User: The target is the AbiEi antitoxin C-terminal domain-containing protein from Tersicoccus.

Target sequence: MTTVPLLRPGRPFRAEELTIMTRDGVLRRVIQDVYTAIGMPETIALRALALDALLDPVHRRRALVCRATAAWLHLGGAPPPVLDLLVDARRRAKGAAAGLRVHETVCTGIEAAVIAGVLTTTLPQTALDLAQHGGAEDLPVLEATVRAMTAGDRDRLREALAAMPRRPGRCVAVGRLRELLC

Starting minibinder: MSREEEIDRVLRQIYSLFKSGKATFETIRELERRARSFPPEDRELALLFLKTLRRQLERAARERA

Predicted complex (target, then binder):
């Protein structure tokens, strides 16, 4: 079992103390109000455990981390300000919570993985979702996601793209991915 | 005093030593010894803080020489 020293506002330190400790070089912020010790390496496991700390029990076991949040989980870099979650539309898990953005879909066929107990879309699925649903502000994240893929990942993305129904969403995704996959 | 309260006090003591700059190698060793009995997450957090504090003290000692 992997242990990771994470801190959030409460015990032993309050929110304002965590801010001061970060300024003083004792802590660093991982994402939102989750902190770790300055000497802790940033790994995919650390990022997954930070997300786990932010998810309530219902979302933790049922929702998939997706889009820009999944990209951050896989790749690191600047953390997203809002956590993106996919939930099965048939379960109707809804309600906007501060710091969460919930996307409802039929989850059949979504390629997912588990990373340190966190359910997330794979890199190819993350790229597909960003290409299909992202805004212009997500294009740098999409590019970084595709660039991080193995050749096998890219082949799976091409196959998924080819298998999409011929609808406007497919056309948008093809347009965004054509140059990146060359 | 509860185990959680003891752990909180130790973590706050370590941070106080960061702020004051008055840690000694002896104090760091004692705190490391106490931290080894902590649950895994608390132990690793305390030991990482103490590693950073030890580096700070080593740097200060070299600069004074």
């Amino acid at each position: 079992m992997t242990t990771v020293p994470l801190l959030r506002p409460g015990r032993p330190f309050r929110a304002e103390e965590l801010t001061i400790m970060t300024r003083d070089g004792v802590l660093r912020r991982v994402i939102q109000d989750v902190y770790t010790a300055i000497g802790m390496p940033e790994t995919i496991a650390l990022r997954a455990l930070a997300l786990d700390a932010l998810l309530d029990p219902v979302h933790r076991r049922r929702a998939l981390v997706c889009r820009a949040t999944a990209a951050w989980l896989h790749l690191g870099g600047a953390p997203p300000p809002v956590l993106d979650l996919l939930v099965d539309a048939r379960r109707r898990a809804k309600g906007a919570a501060a710091g969460l953005r919930v996307h409802e879909t039929v989850c059949t066929g979504i390629e997912a993985a588990v990373i340190a107990g966190v359910l997330t879309t794979t890199l190819p699925q993350t790229a597909l979702d960003l290409a299909q649903h992202g805004g212009a502000e997500d294009l740098p994240v999409l590019e970084a996601t595709v660039r991080a893929m193995t050749a096998g990942d890219r082949d799976r993305l091409r196959e998924a793209l080819a298998a999409m129904p011929r609808r406007p969403g497919r056309c948008v995704a093809v347009g965004r991915l054509r140059e990146l996959l060359c | 005093m509860s185990r959680e309260e003891e752990i909180d006090r130790v973590l706050r003591q370590i941070y106080s030593l960061f702020k004051s700059g008055k840690a000694t190698f002896e104090t760091i060793r004692e705190l490391e010894r106490r931290a080894r009995s902590f649950p895994p997450e608390d132990r690793e957090l305390a030991l990482l803080f103490l590693k950073t504090l030890r580096r700070q003290l080593e740097r200060a000692a070299r600069e004074r020489a």

Expert: Every structure and binding outcome here is predicted rather than measured.

User: Would the binder's L11->I + R12->Q variant be a stronger or a weaker candidate for binding the target?

Expert: Much weaker, the prediction suggests. In the starting design, L11 on helix 1 rests against target P12 and F13. Binder R12 touches target F13, hydrogen-bonds to the backbone of target P12 and forms a salt bridge with target E17. The variant has no reliable bound structure, and neither swap can be blamed alone. The starting design remains the current lead.

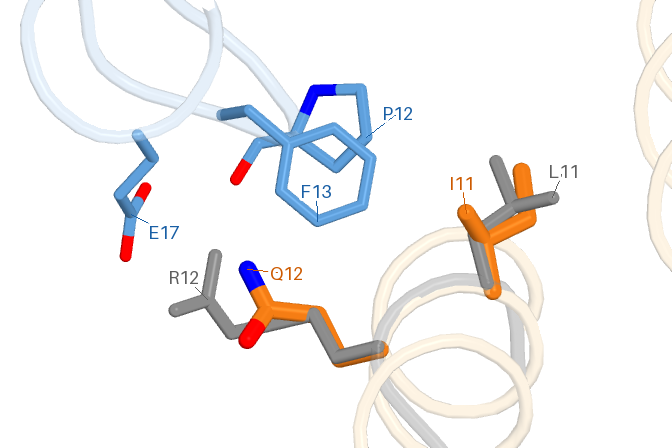
L11->I + R12->Q overlaid on the earlier design's pose, with old side chains gray, new ones orange and target P12, F13 and E17 blue. In every panel, a dashed line is a polar contact in that particular model; the text counts only contacts that most of the models share.

User: Is the Y15->W variant predicted to be the better binder here?

Expert: Yes, predicted better. Y15, on binder helix 1, lies against target F13, M21 and V26 and hydrogen-bonds to target D24. Tryptophan keeps the nonpolar contacts and also reaches target I20. Its broader ring probably covers this hydrophobic patch well enough to outweigh losing both that hydrogen bond and the salt bridge from binder E4 to target R11. This becomes the current lead.

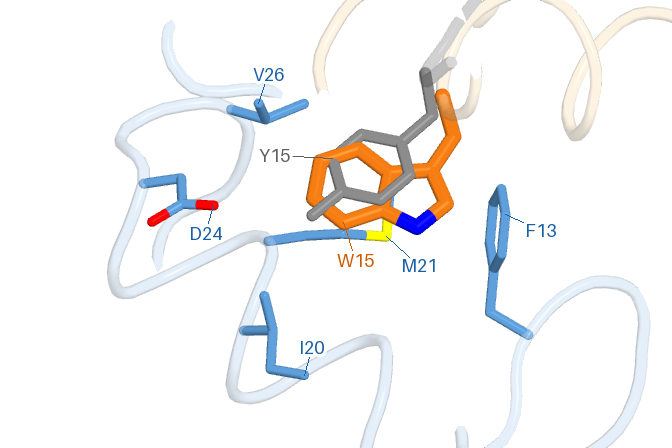
Y15->W beside target F13, I20, M21, D24 and V26.

User: Where does the L11->I variant stand relative to the current lead?

Expert: Far behind in predicted binding, so it is dropped. Leucine sits against target P12 and F13, whereas with isoleucine the binder cannot be placed with confidence. The two are equally large, which points to shape: isoleucine branches closer to the backbone and may suit this spot, or the helix, less well.

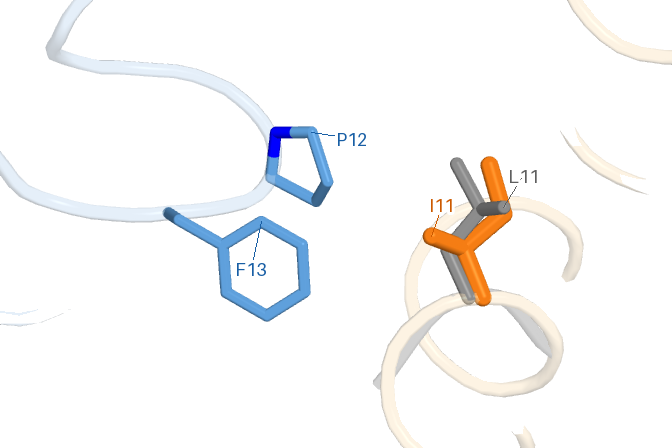
L11->I beside target P12 and F13.

User: Would F18->I + P40->Q make a stronger or a weaker candidate?

Expert: Weaker, by prediction, and neither swap is kept. Binder position 18, on helix 1, touches target V26 with either side chain. On helix 3, P40 has no stable target contact and Q40 only grazes target T3. Binder F49 gains target F13, while binder E44 loses target M40. These small shifts do not clearly explain the decline.

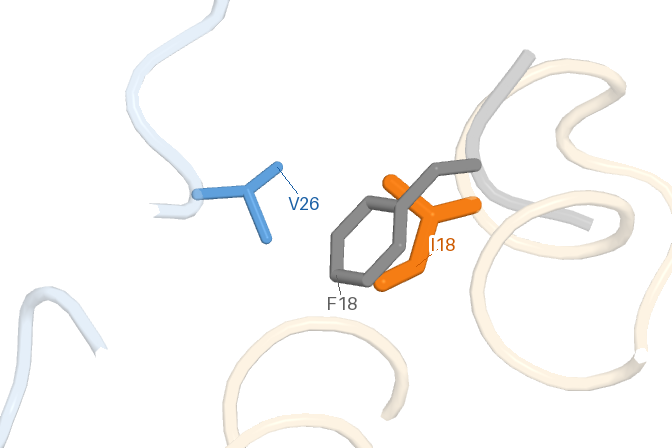
F18->I beside target V26.

User: Is R3->E + F18->K predicted to bind better than the current lead?

Expert: Yes, predicted better, and both swaps carry forward. Binder position 3, on helix 1, makes no lasting target contact before or after. K18 still lies against target V26, while binder W15 gains target D24 and binder F49 gains target F13. Lysine may offer its carbon chain to the valine and a favorable charge near the aspartate, but no salt bridge appears, and the credit cannot be divided between the swaps.

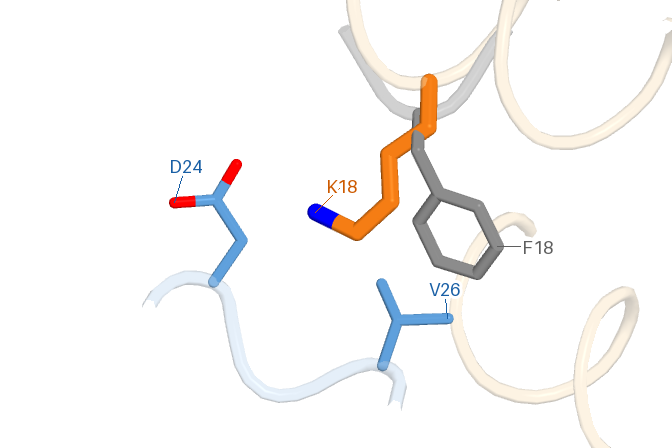
F18->K with target D24 and V26.

User: Would you tell me where L45->W stands against the current lead?

Expert: Far behind, as modelled, so leucine stays. L45, on binder helix 3, touches target L7 and A37. Tryptophan adds target P5, L6, L27 and T36, but binder L11 loses target F13, and binder W15 loses target D24 and V26. The bulky ring seems to win its contacts by disturbing the seating of helix 1.

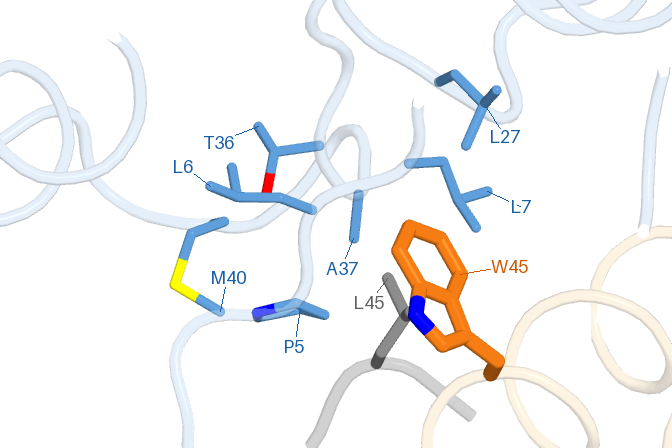
L45->W among target P5, L6, L7, L27, T36, A37 and M40.

User: Would the I7->H + L48->H variant be stronger or weaker?

Expert: Much weaker in the prediction, and it is set aside. Binder position 7, on helix 1, has no steady partner on the target either way. On helix 3, H48 keeps leucine's contacts with target A37, G39 and M40 and adds a hydrogen bond to the backbone of target I38. Binder E44 gains target P5, but binder E41 loses target V4, and binder F49 loses target F13 and M21. That lost packing may cost more than the new bond provides.

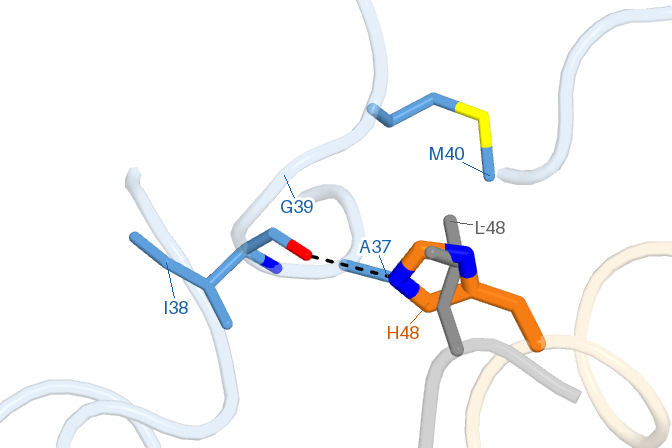
L48->H beside target A37, I38, G39 and M40.

User: Is L48->H alone predicted to be the better binder?

Expert: No, predicted far worse, so the current lead stands. Leucine's fit against target A37, G39 and M40 gives way to a complex too uncertain to interpret. The swap is enough to do harm in this background, perhaps because a rigid, polar ring fits poorly among the side chains now around it.

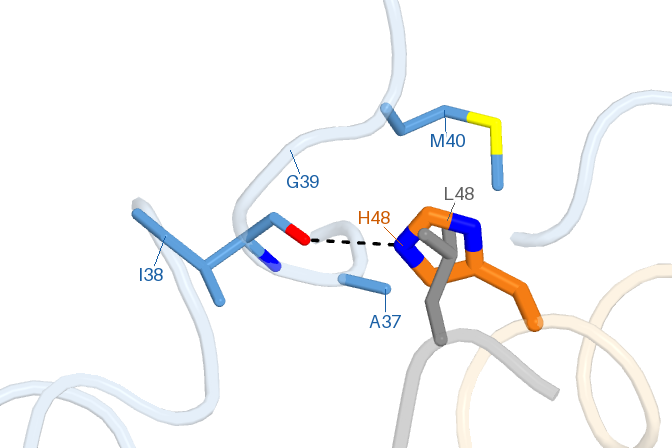
L48->H with target A37, I38, G39 and M40.

User: Where does I7->H + L11->I stand relative to the current lead?

Expert: Far behind, by prediction, and it is not kept. Binder H7, like I7, has no consistent target contact. I11 still meets target P12 and F13, and binder L45 gains target P12. However, binder W15 loses target I20 and D24, and binder K18 loses target V26. Helix 1 may sit differently, which would fit the earlier trouble with isoleucine at 11.

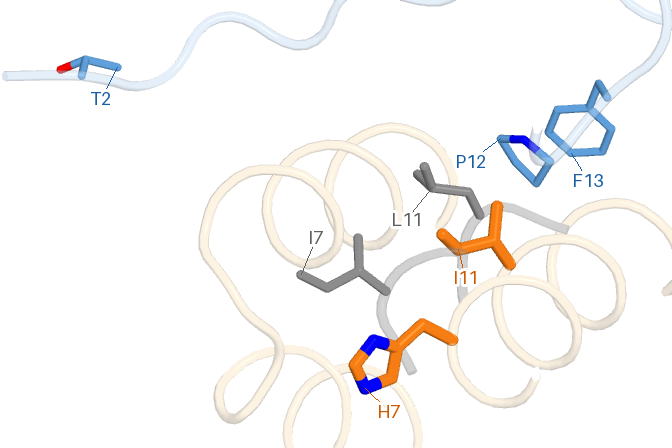
I7->H + L11->I with target T2, P12 and F13.

User: Would W15->F + L48->I be a stronger or a weaker candidate?

Expert: Much weaker, as computed, so both swaps are dropped. Binder W15 spans target F13, I20, M21, D24 and V26, and binder L48 covers target A37, G39 and M40. The variant yields no dependable binding arrangement. Both replacements are hydrophobic, so size or shape probably matters, though their effects cannot be separated.

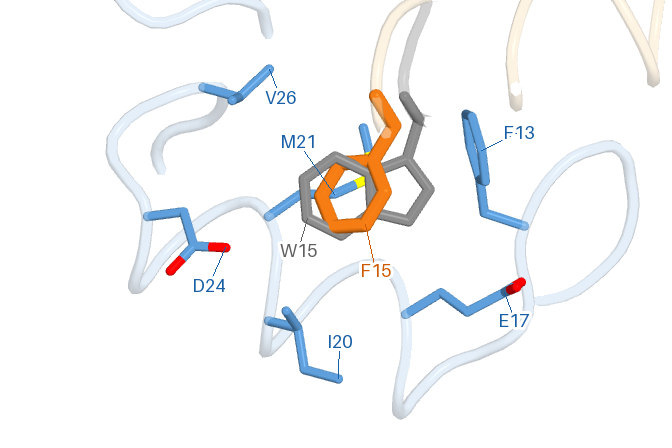
W15->F among target F13, E17, I20, M21, D24 and V26.

User: Is the E4->L + L48->A variant predicted to bind better?

Expert: No, predicted far worse, and it is discarded. In the current lead, E4 on helix 1 again forms a salt bridge with target R11, which uncharged leucine merely brushes. A48 hardly reaches target A37 and M40 and loses target G39, while binder F49 loses target F13. The missing charge pair and the thinner packing could both contribute.

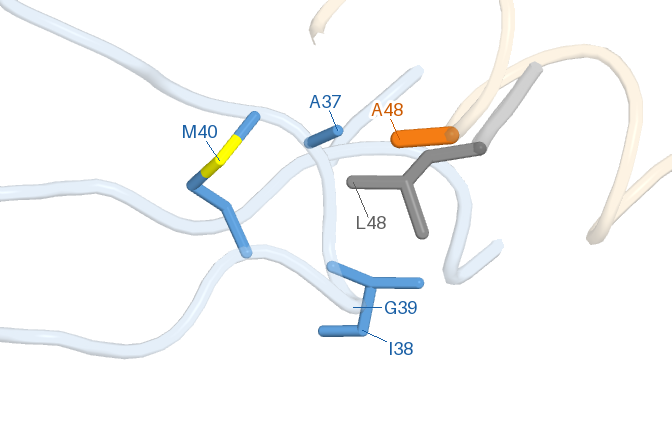
L48->A beside target A37, I38, G39 and M40.

User: How does E4->Y + I7->A compare with the current lead?

Expert: It is predicted to fall far behind, so nothing carries forward. Binder Y4 trades the salt bridge with target R11 for glancing contact with target T2 and R11. Neither I7 nor A7 steadily touches the target, so any effect of that swap is presumably indirect.

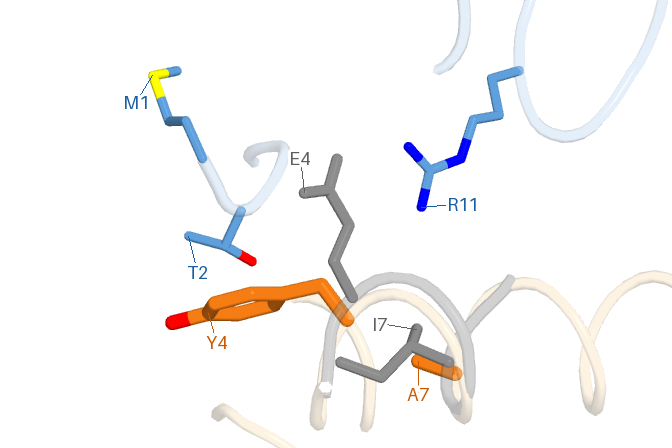
E4->Y + I7->A with target M1, T2 and R11.

User: Would R12->I + L48->K make the binder stronger or weaker?

Expert: Much weaker, the prediction indicates, leaving the current lead in place. Binder R12 lies against target P12 and F13, and binder L48 against target A37, G39 and M40, but the variant has no trustworthy placement. Isoleucine lacks arginine's reach and charge, and lysine brings a charge to a largely nonpolar patch. Either could be responsible.

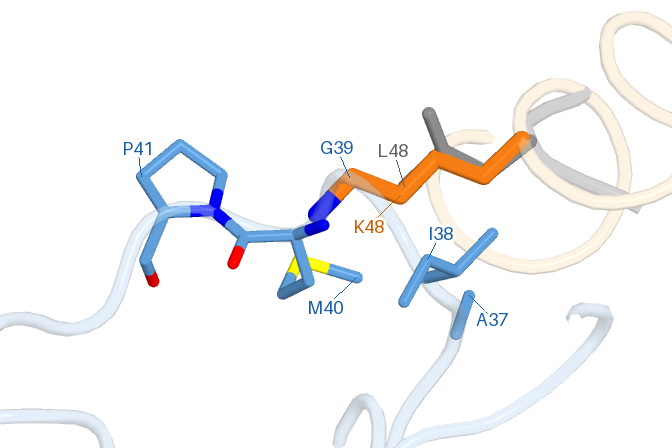
L48->K overlaid on the earlier design's pose, with target A37, I38, G39, M40 and P41.

User: Is I7->H alone predicted to be the better binder?

Expert: No, predicted comparable, so I7 stays. Histidine picks up a contact with target T3 that isoleucine lacks, while binder E41 loses target V4. This tolerance suggests that the large setbacks of the earlier pairs containing I7->H come mainly from the accompanying swaps.

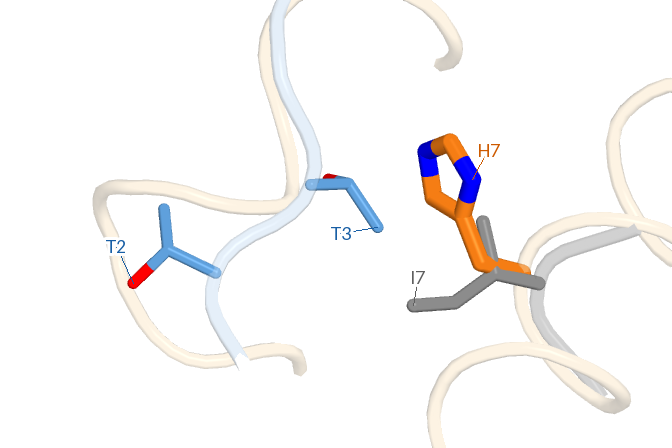
I7->H beside target T2 and T3.

User: Where does L11->I stand when made alone on the current lead?

Expert: Far behind again in predicted binding, so L11 is retained. Leucine nestles against target P12 and F13, while the isoleucine variant has no convincing bound model. Having E3 and K18 in the binder does not seem to relax the need for leucine's shape.

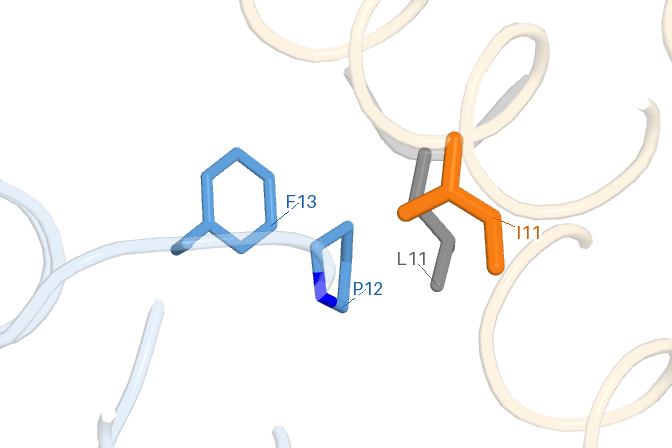
L11->I with target P12 and F13.

User: Would E4->Y alone be a stronger or a weaker candidate?

Expert: Weaker, as modelled, so E4 stays. Tyrosine only skims target T3 and R11, and losing glutamate's salt bridge to that arginine is the likely cost. The decline is smaller than with E4->Y + I7->A, suggesting that the alanine adds harm in that pair.

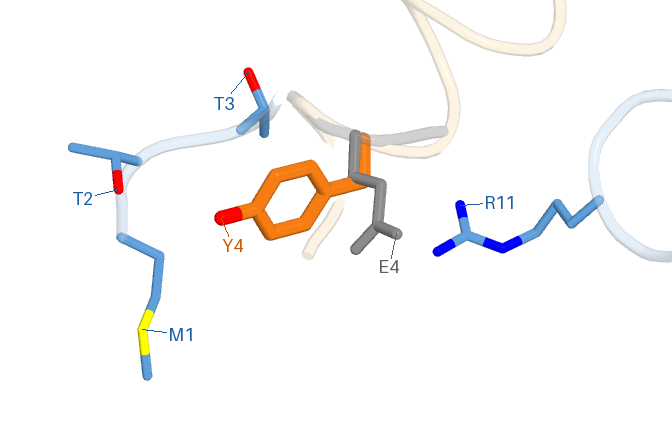
E4->Y with target M1, T2, T3 and R11.

User: Is the L48->H + F49->M variant predicted to be the better binder here?

Expert: Yes, predicted better, and it becomes the current lead. Binder H48 keeps leucine's contacts with target A37, G39 and M40. Next to it on helix 3, F49 touches target L7, F13, M21, V26, L27 and A37, whereas M49 touches only V26 and L27 of these. Binder E41 gains a hydrogen bond to target T3, and binder T52 gains contact with target I38.

Since L48->H alone is predicted far worse, its effect depends on its neighbor. Flexible methionine may let the helix settle around histidine in a way phenylalanine does not. F49->M is not tried alone, so whether histidine helps or is simply tolerated is unknown.

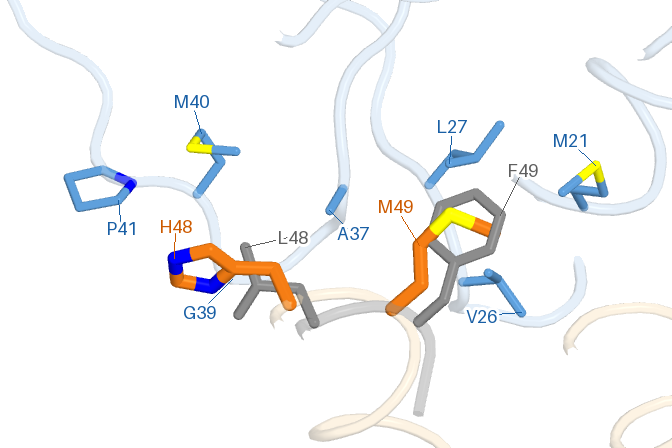
L48->H + F49->M among target M21, V26, L27, A37, G39, M40 and P41.

User: Would you tell me where E44->D stands relative to the current lead?

Expert: Level with it, by prediction, so E44 stays. This glutamate on binder helix 3 leans on target M40, which the shorter aspartate scarcely reaches. That contact appears to contribute little.

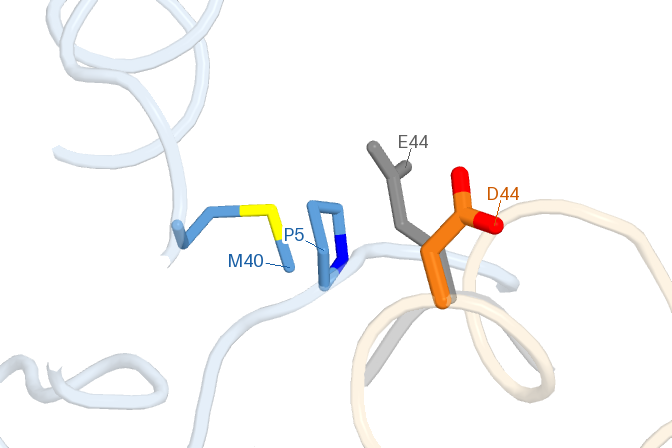
E44->D with target P5 and M40.

User: Which design comes out best, and what does this target want from a binder?

Expert: The best carries R3->E + Y15->W + F18->K + L48->H + F49->M. It is predicted to bind far better than the starting design, with a confidently modelled interface.

Final sequence: MSEEEEIDRVLRQIWSLKKSGKATFETIRELERRARSFPPEDRELALHMLKTLRRQLERAARERA

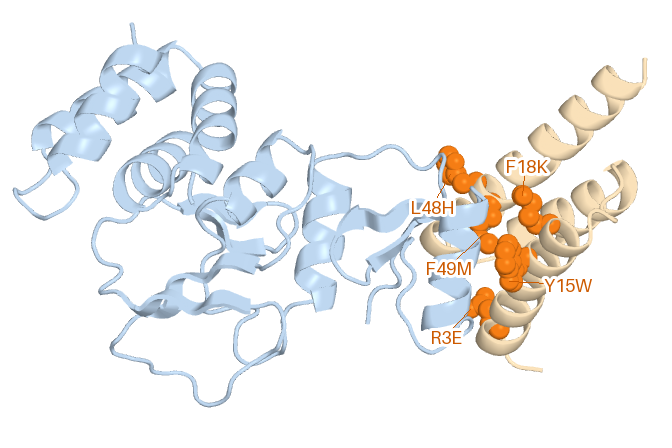
The whole final complex, with the target pale blue, the binder pale orange and side chains that differ from the start as orange spheres.

On binder helix 1, the predictions favor leucine at 11 against target P12 and F13, and tryptophan's broad ring at 15 across target F13, I20, M21, D24 and V26. Charge pairs border this nonpolar center: binder E4 and D8 meet target R11, and binder R12 meets target E17. Of these, only E4 is changed on its own, and the acid is preferred to tyrosine. Binder K18, beside target V26, is favored together with binder E3.

On helix 3, the predictions favor moderate bulk and compatible neighbors. Binder L45 fits against target P5, L7 and A37. Binder H48 covers target A37, G39 and M40, paired with flexible M49 against target V26 and L27. At the edges, binder E41 hydrogen-bonds to target T3 and binder T52 touches target I38.

The binder tolerates histidine at 7 and aspartate at 44 with no predicted gain. The predictions disfavor isoleucine at 11, tryptophan at 45, and histidine at 48 while F49 remains. Alanine, isoleucine and lysine at 48 are also suspect, though each appears only alongside another swap. Extra contacts at one position are a poor guide to predicted binding, which seems to depend more on both helices sitting well together.